Scientist: The target is an adenylyltransferase/cytidyltransferase family protein from Hyphomicrobiales: MITGCIHGRFQPFHNGHFEYMKEAFRRSDNLIIGLTQYEPEIFDPESPEHRMRAQDNPFSYWERSQIIMAAVADADIPLAKISIVPFPIHAPEKIKYFVGADCIMFTTIYERWNIDKIRRLKRCGFEVSVLWRRRRKQYEGKLVRNAIREHDASIRGLVPRGVYSKIAEVRPDLF
The starting minibinder is: MTDEEIDAEDARISAENRQLRRRIRALEAAGDSPANRAEIARLQAQIERNNERLDVYMEILDDRLFAGQ

Predicted structure:
């Protein structure tokens, strides 16, 4: 039995995260989805500064959990195979309290700080598997957030259909 | 070595470390003894050697991905 783990901010979950989740699940029997920055004052010193601002983190842990569960449904993944947990990447020694020691951490590399994160995880005793290395992201959370703010129909091409509906449900104030 | 060959070697070493850590946890669950502490120390040293090898591969891939940027 292979338990995989992915992690991220998911602010909000978008098509890039969908690709990441689906590939990680393809390699797993069960998948843990770890949410970083799950409290407003959490700081990851190895993350780019723009990821730490309140305007870049508009969705609470609960809201992101609901949106991710909609993404799981969009992928036709059985809910019984998914766990959503806090992921204290800012204090990697604490990660073991939320995930099993034998899980495989699936990651992606787009920027140099991703490599530093992998080193931190490996030093804490986690096996890390890199799904891909790419120089450019096709999807980013800020593009989704901008599309929501501008009421731009293009958001329908940035997130899965069930995710779009769930965002509107949990945050109708943004629409 | 190609990036694909490096990835395969990284995966092999990482899988070895996973098995070494499982053995450490089994020894920890079996109880504290001088023999168990000695075996745990040997396994931890092997993991550290493996981590040094993994760090080299990460540096190679880092250089290849971000060189000239």
């Amino acid at each position: 039995m292979i338990t995989g783990c992915i992690h991220g901010r998911f602010q909000p979950f978008h098509n890039g995260h969908f690709e990441y989740m689906k590939e990680a699940f393809r390699r797993s029997d069960n998948l843990i989805i770890g949410l970083t920055q799950y409290e407003p004052e959490i700081f990851d010193p190895e993350s780019p500064e723009h990821r730490m601002r309140a305007q870049d983190n508009p969705f609470s842990y609960w809201e992101r959990s609901q949106i991710i569960m909609a993404a799981v449904a969009d992928a036709d993944i059985p809910l019984a195979k998914i766990s959503i947990v806090p992921f204290p990447i800012h204090a990697p020694e604490k990660i073991k309290y939320f995930v099993g020691a034998d899980c495989i951490m699936f990651t992606t590399i787009y920027e140099r700080w991703n490599i530093d994160k992998i080193r931190r995880l490996k030093r804490c005793g986690f096996e890390v598997s890199v799904l891909w290395r790419r120089r450019r992201k096709q999807y980013e959370g800020k593009l989704v957030r901008n599309a929501i703010r501008e009421h731009d129909a293009s958001i329908r091409g940035l997130v899965p259909r069930g995710v779009y509906s769930k965002i509107a449900e949990v945050r109708p104030d943004l629409f | 070595m190609t990036d694909e060959e490096i990835d395969a070697e990284d995966a092999r070493i990482s899988a070895e470390n996973r098995q070494l850590r499982r053995r450490i946890r089994a020894l920890e669950a079996a109880g504290d003894s001088p023999a168990n502490r000695a075996e745990i120390a040997r396994l931890q040293a092997q993991i550290e050697r493996n981590n040094e090898r993994l760090d080299v591969y990460m540096e190679i891939l880092d250089d290849r991905l971000f060189a000239g940027q």

Colleague: Every structure and binding outcome here is computed, not measured.

Scientist: True or false: changing the binder's E to D at position 59 and A to G at 67 weakens binding.

Colleague: False; predicted binding tightens. On helix 2, E59 only grazes target R119, whereas the shorter D59 forms a salt bridge with it. Loop residue 67 now brushes target R112, whose hydrogen bond to the binder's F66 backbone is also new. Either substitution could be responsible. This candidate becomes the parent, the design that subsequent substitutions build on.

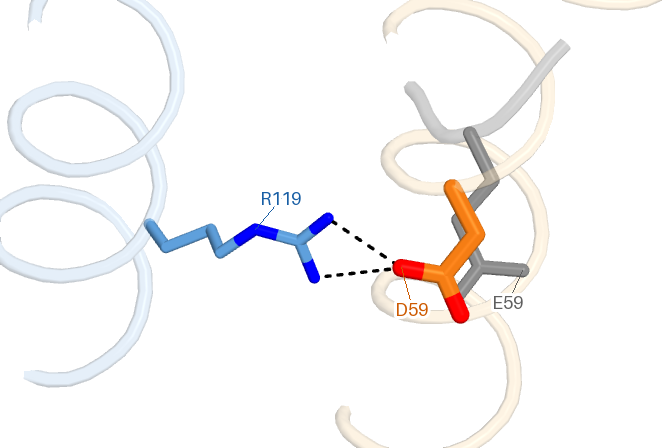
E to D at 59 beside target R119, with the old side chain gray, the new orange and target residues blue. The close-ups each come from a single predicted structure, whose polar contacts are dashed; the text counts only contacts that most of the models share.

Scientist: Does D to H at 10, with L to K at 61, compromise binding?

Colleague: Yes, severely, in the prediction. The parent's D10, on helix 1, pairs with target K122, and its L61 rests against target R133. The candidate cannot be placed reliably, but removing an acid and adding a lysine plausibly suits this positive surface poorly.

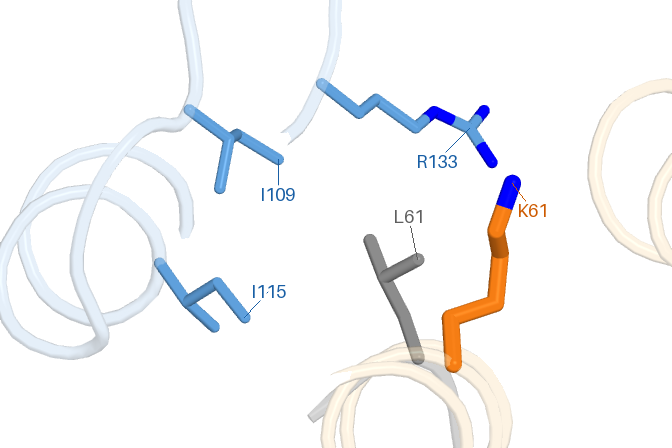
L to K at 61, overlaid on the parent's pose, near target I109, I115 and R133.

Scientist: With D to Q at 10, L to Q at 61 and F to K at 66, is binding tightened or loosened?

Colleague: Greatly loosened, as modelled, with no dependable pose. Besides altering the partners of target K122 and R133, this removes the aromatic ring that lies against target I109, Y110, E111, R112 and I115.

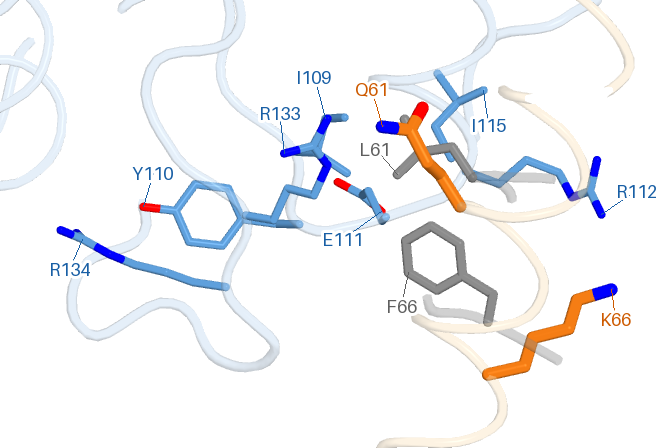
F to K at 66 and L to Q at 61, near target Y110, R112 and R133.

Scientist: Is D to E at 7, R to N at 21 and M to Q at 58 better, worse or the same?

Colleague: Far worse for predicted binding, and the new contacts are uncertain. In the parent, D7 pairs with target R133, R21 hydrogen-bonds to target R123's backbone, and M58 nestles against target I115, I118 and R119. Polar glutamine may suit those isoleucines badly, though its effect isn't isolated.

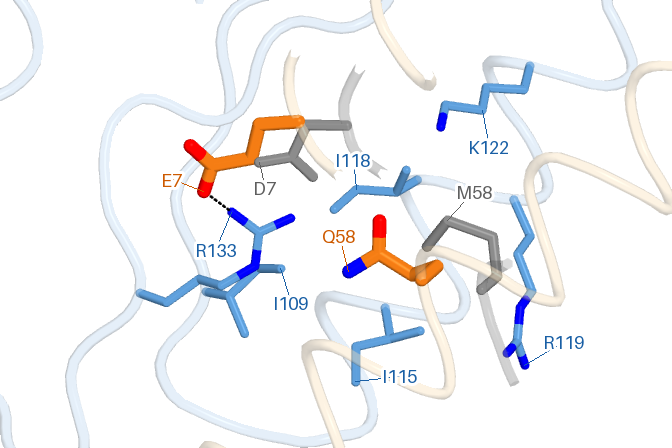
M to Q at 58 and D to E at 7, near target I115, I118 and R133.

Scientist: True or false: D to G at 62 with L to Q at 65 binds less tightly than the parent.

Colleague: False; computed binding is roughly equal, so the parent stays. The binder's D63 takes over D62's salt bridge to target R112. Position 65 trades packing against target I109 and R133 for hydrogen bonds with target R134 and R135. Gains may offset losses.

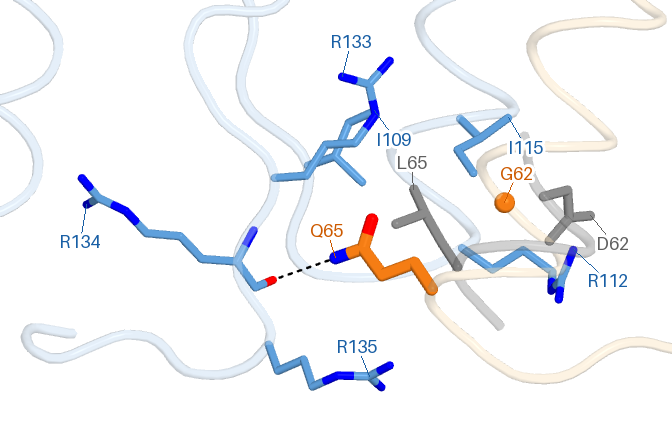
L to Q at 65 and D to G at 62, near target R112, R134 and R135.

Scientist: Do D to W at 59, L to E at 65 and F to T at 66 compromise binding?

Colleague: Yes, predicted binding falls sharply, and no trustworthy pose emerges. An acid facing target R119 disappears, along with the hydrophobic side chains covering target I109. Any of these losses could matter.

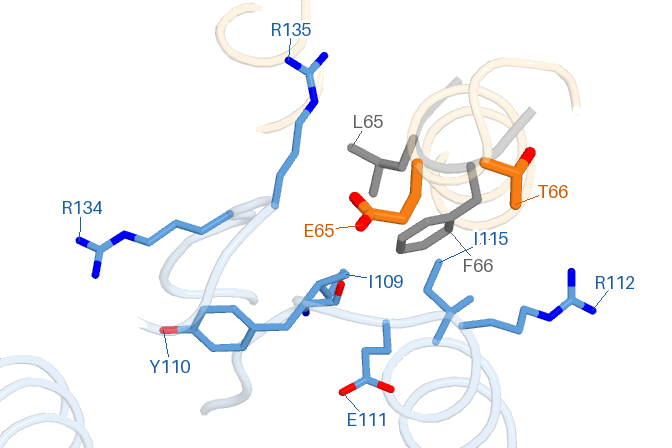
F to T at 66 and L to E at 65, near target I109, Y110 and R134.

Scientist: Do R to Q at 25 and M to I at 58 tighten or loosen binding?

Colleague: They are expected to loosen it, and the placement is unclear. Glutamine cannot keep binder R25's salt bridge to target D102, and branched isoleucine may fit the target helix around I118 less well than flexible methionine.

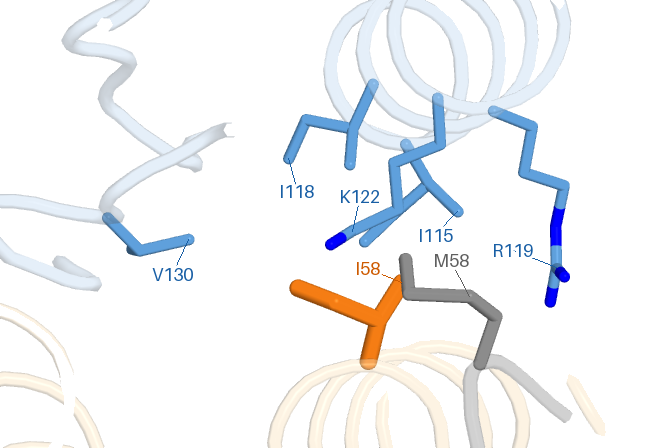
M to I at 58, near target I115, I118 and R119.

Scientist: How does S to G at 14 compare with the parent?

Colleague: Predicted binding is about the same, and it isn't kept. Serine skims target K122 and glycine skims target E127, so there seems little to lose locally. The binder's D55 also loses its salt bridge to target R119, at no evident cost.

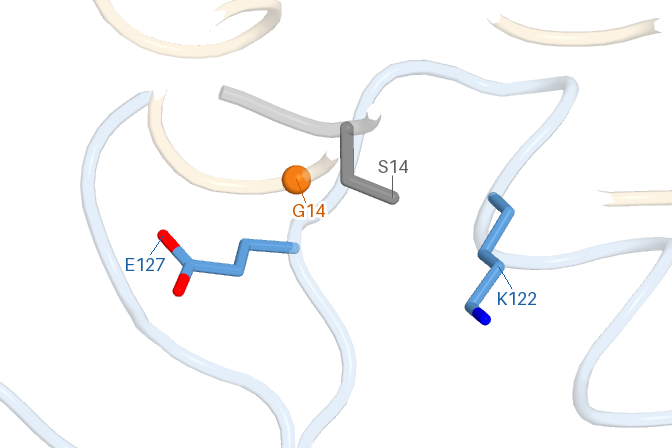
S to G at 14, near target K122 and E127.

Scientist: True or false: M to W at 58 with L to R at 65 weakens binding.

Colleague: True, by a large predicted margin, without a credible pose. Tryptophan may be too bulky for methionine's place against target I115 and I118, while arginine brings positive charge where leucine meets target R133.

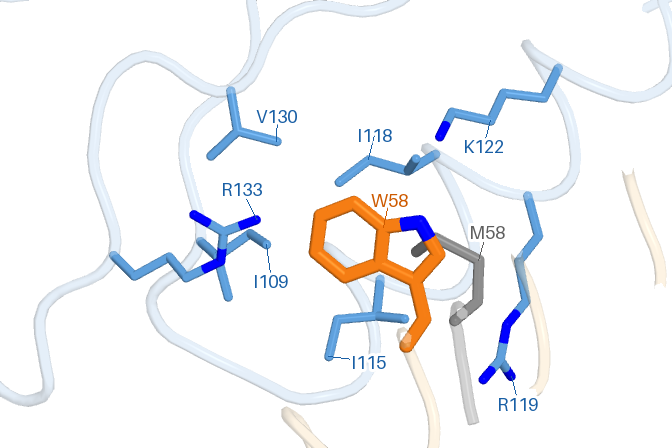
M to W at 58, near target I115, I118 and R119.

Scientist: Does D to N at 10 alone compromise binding?

Colleague: Yes, drastically, as computed; the binder has no clear placement. Asparagine is nearly aspartate's size but cannot form its salt bridge to target K122. That suggests the charge matters, and its loss could also explain the histidine and glutamine candidates here.

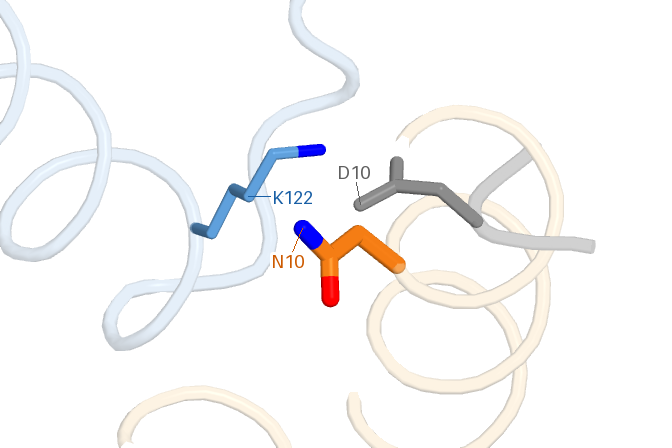
D to N at 10, beside target K122.

Scientist: With S to E at 14, is binding tightened or loosened?

Colleague: Loosened, by the prediction. Glutamate turns a faint contact with target K122 into a salt bridge, but sits close to target E127, which probably repels it. The binder's R22 also loses its pairing with target D102.

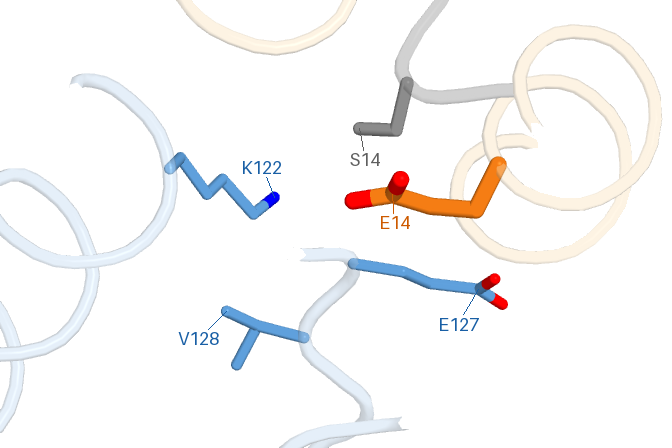
S to E at 14, near target K122, E127 and V128.

Scientist: Is D to P at 7, F to L at 66 and Q to P at 69 better, worse or the same?

Colleague: Far worse for modelled binding, with the pose unresolved. Proline at 7 removes the salt bridge to target R133 and may distort helix 1, while leucine may cover less of the target loop around Y110. The parent's Q69 makes no lasting contact.

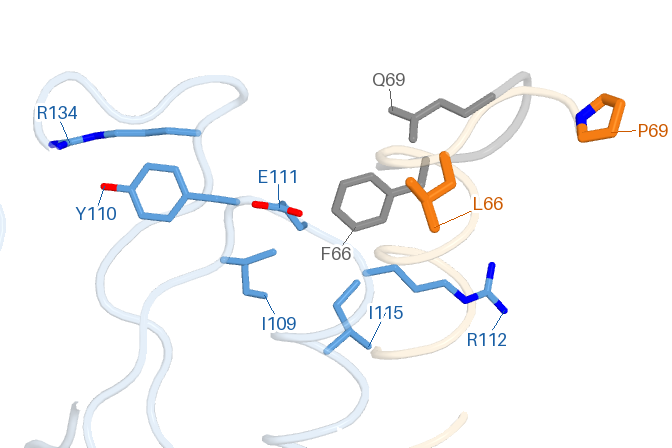
F to L at 66 and Q to P at 69, with target I109, Y110 and R112.

Scientist: True or false: I to V at 47, Y to I at 57 and D to G at 62 weaken binding.

Colleague: False; predicted binding is far tighter, making this the new parent. Position 62 swaps its salt bridge to target R112 for a hydrogen bond from its own backbone. Binder E48 and N51 engage target R123, and binder S14 hydrogen-bonds to target K122, while the salt bridges to target D102 vanish. Neither 47 nor 57 steadily touches the target, before or after. The binder may settle differently, but no single substitution earns the credit.

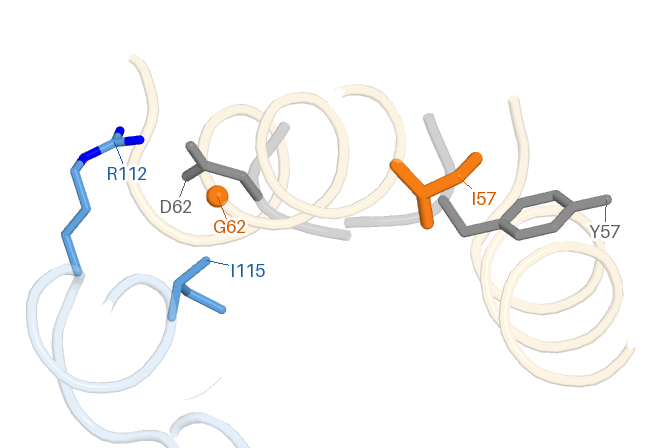
D to G at 62 and Y to I at 57, with target R112 and I115.

Scientist: Do D to E at 7 and L to Q at 65 compromise binding?

Colleague: Yes, according to the prediction. E7 keeps the salt bridge to target R133. Position 65 hydrogen-bonds with target R134 and R135 but no longer packs against R134, and binder S14 lets go of target K122. Several salt bridges appear elsewhere, so the contacts don't clearly explain the decline.

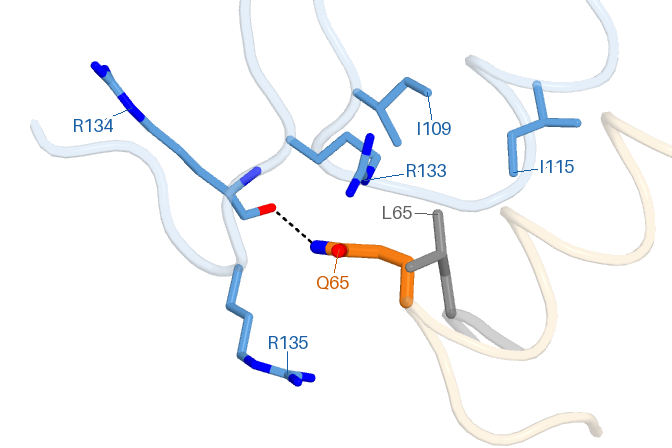
L to Q at 65, near target R133, R134 and R135.

Scientist: With S to G at 14, L to D at 54 and M to L at 58, is binding tightened or loosened?

Colleague: Loosened, as computed. Position 54, previously without a steady partner, gains a salt bridge to target K122. However, that lysine loses both S14's hydrogen bond and M58's packing, which may outweigh the gain. L58 still meets target I115, I118 and R119.

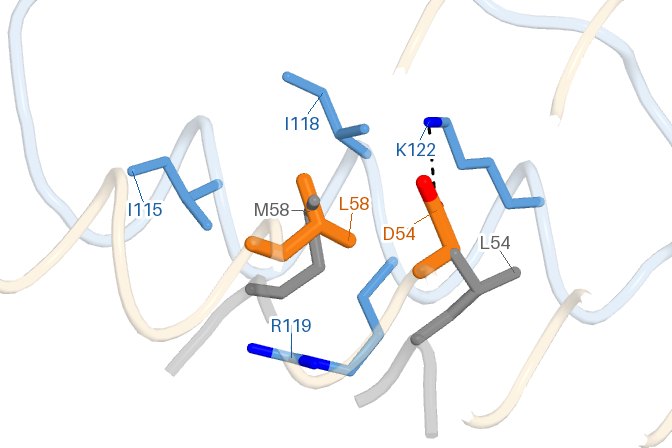
M to L at 58 and L to D at 54, near target I115, I118 and K122.

Scientist: Is G to P at 68 better, worse or the same?

Colleague: Better for predicted binding, so it becomes the parent. Glycine here makes no lasting contact and proline only brushes target R112, but the binder's G67 backbone now hydrogen-bonds to that arginine and Q69 rests against it. Proline probably stiffens the tail in a useful shape.

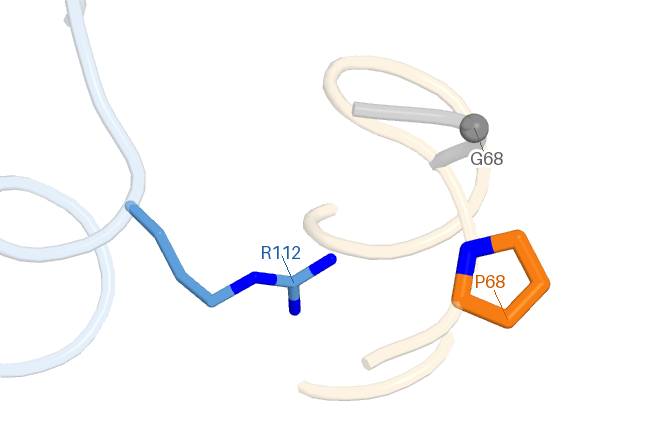
G to P at 68 beside target R112, with the old binder overlaid on the new pose.

Scientist: True or false: E to L at 48 with D to E at 59 weakens binding.

Colleague: True, as modelled. The salt bridges from 48 to target R123 and from 59 to target R119 both disappear, and neither replacement finds a steady contact. Glutamate again fails to pair at 59, suggesting that length matters as well as charge.

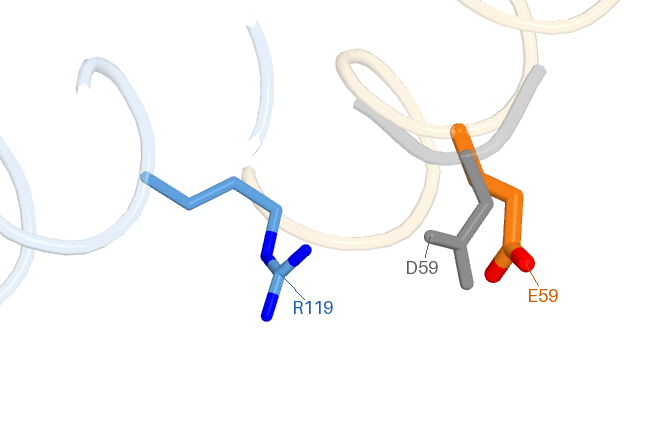
D to E at 59, beside target R119.

Scientist: Which design comes out best?

Colleague: The one carrying V47, I57, D59, G62, G67 and P68, predicted to bind far better than the start: MTDEEIDAEDARISAENRQLRRRIRALEAAGDSPANRAEIARLQAQVERNNERLDVIMDILGDRLFGPQ

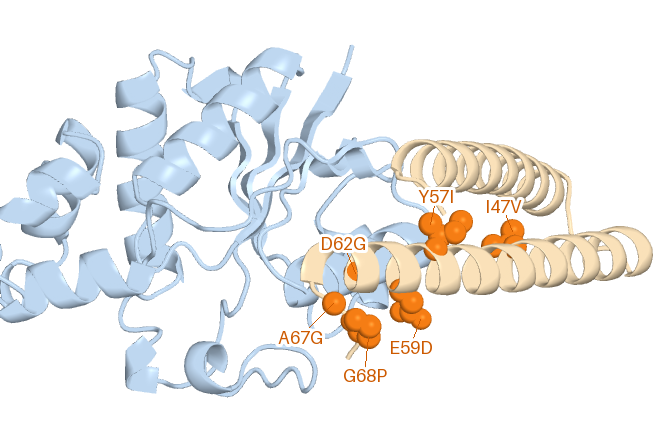
The final complex, with the target pale blue, the binder pale orange and side chains that differ from the start as orange spheres.

Scientist: What does this target want from a binder?

Colleague: The predictions favor acids facing its basic residues: binder D7 at target R133, D10 at K122, E48 and D55 at R123, D55 and D59 at R119, and D63 at R112. The evidence is most direct for D10. They also favor flexible methionine at 58 against target I118, an aromatic ring at 66 against the target loop around Y110, and a proline-containing tail, with the binder's G62 and G67 backbones holding target R112.

They disfavor neutralizing position 10 or placing an acid at 14, near target E127. Replacing M58 or F66, making 61 polar, or adding positive charge at 65 also looks risky, though those changes only appear alongside other substitutions.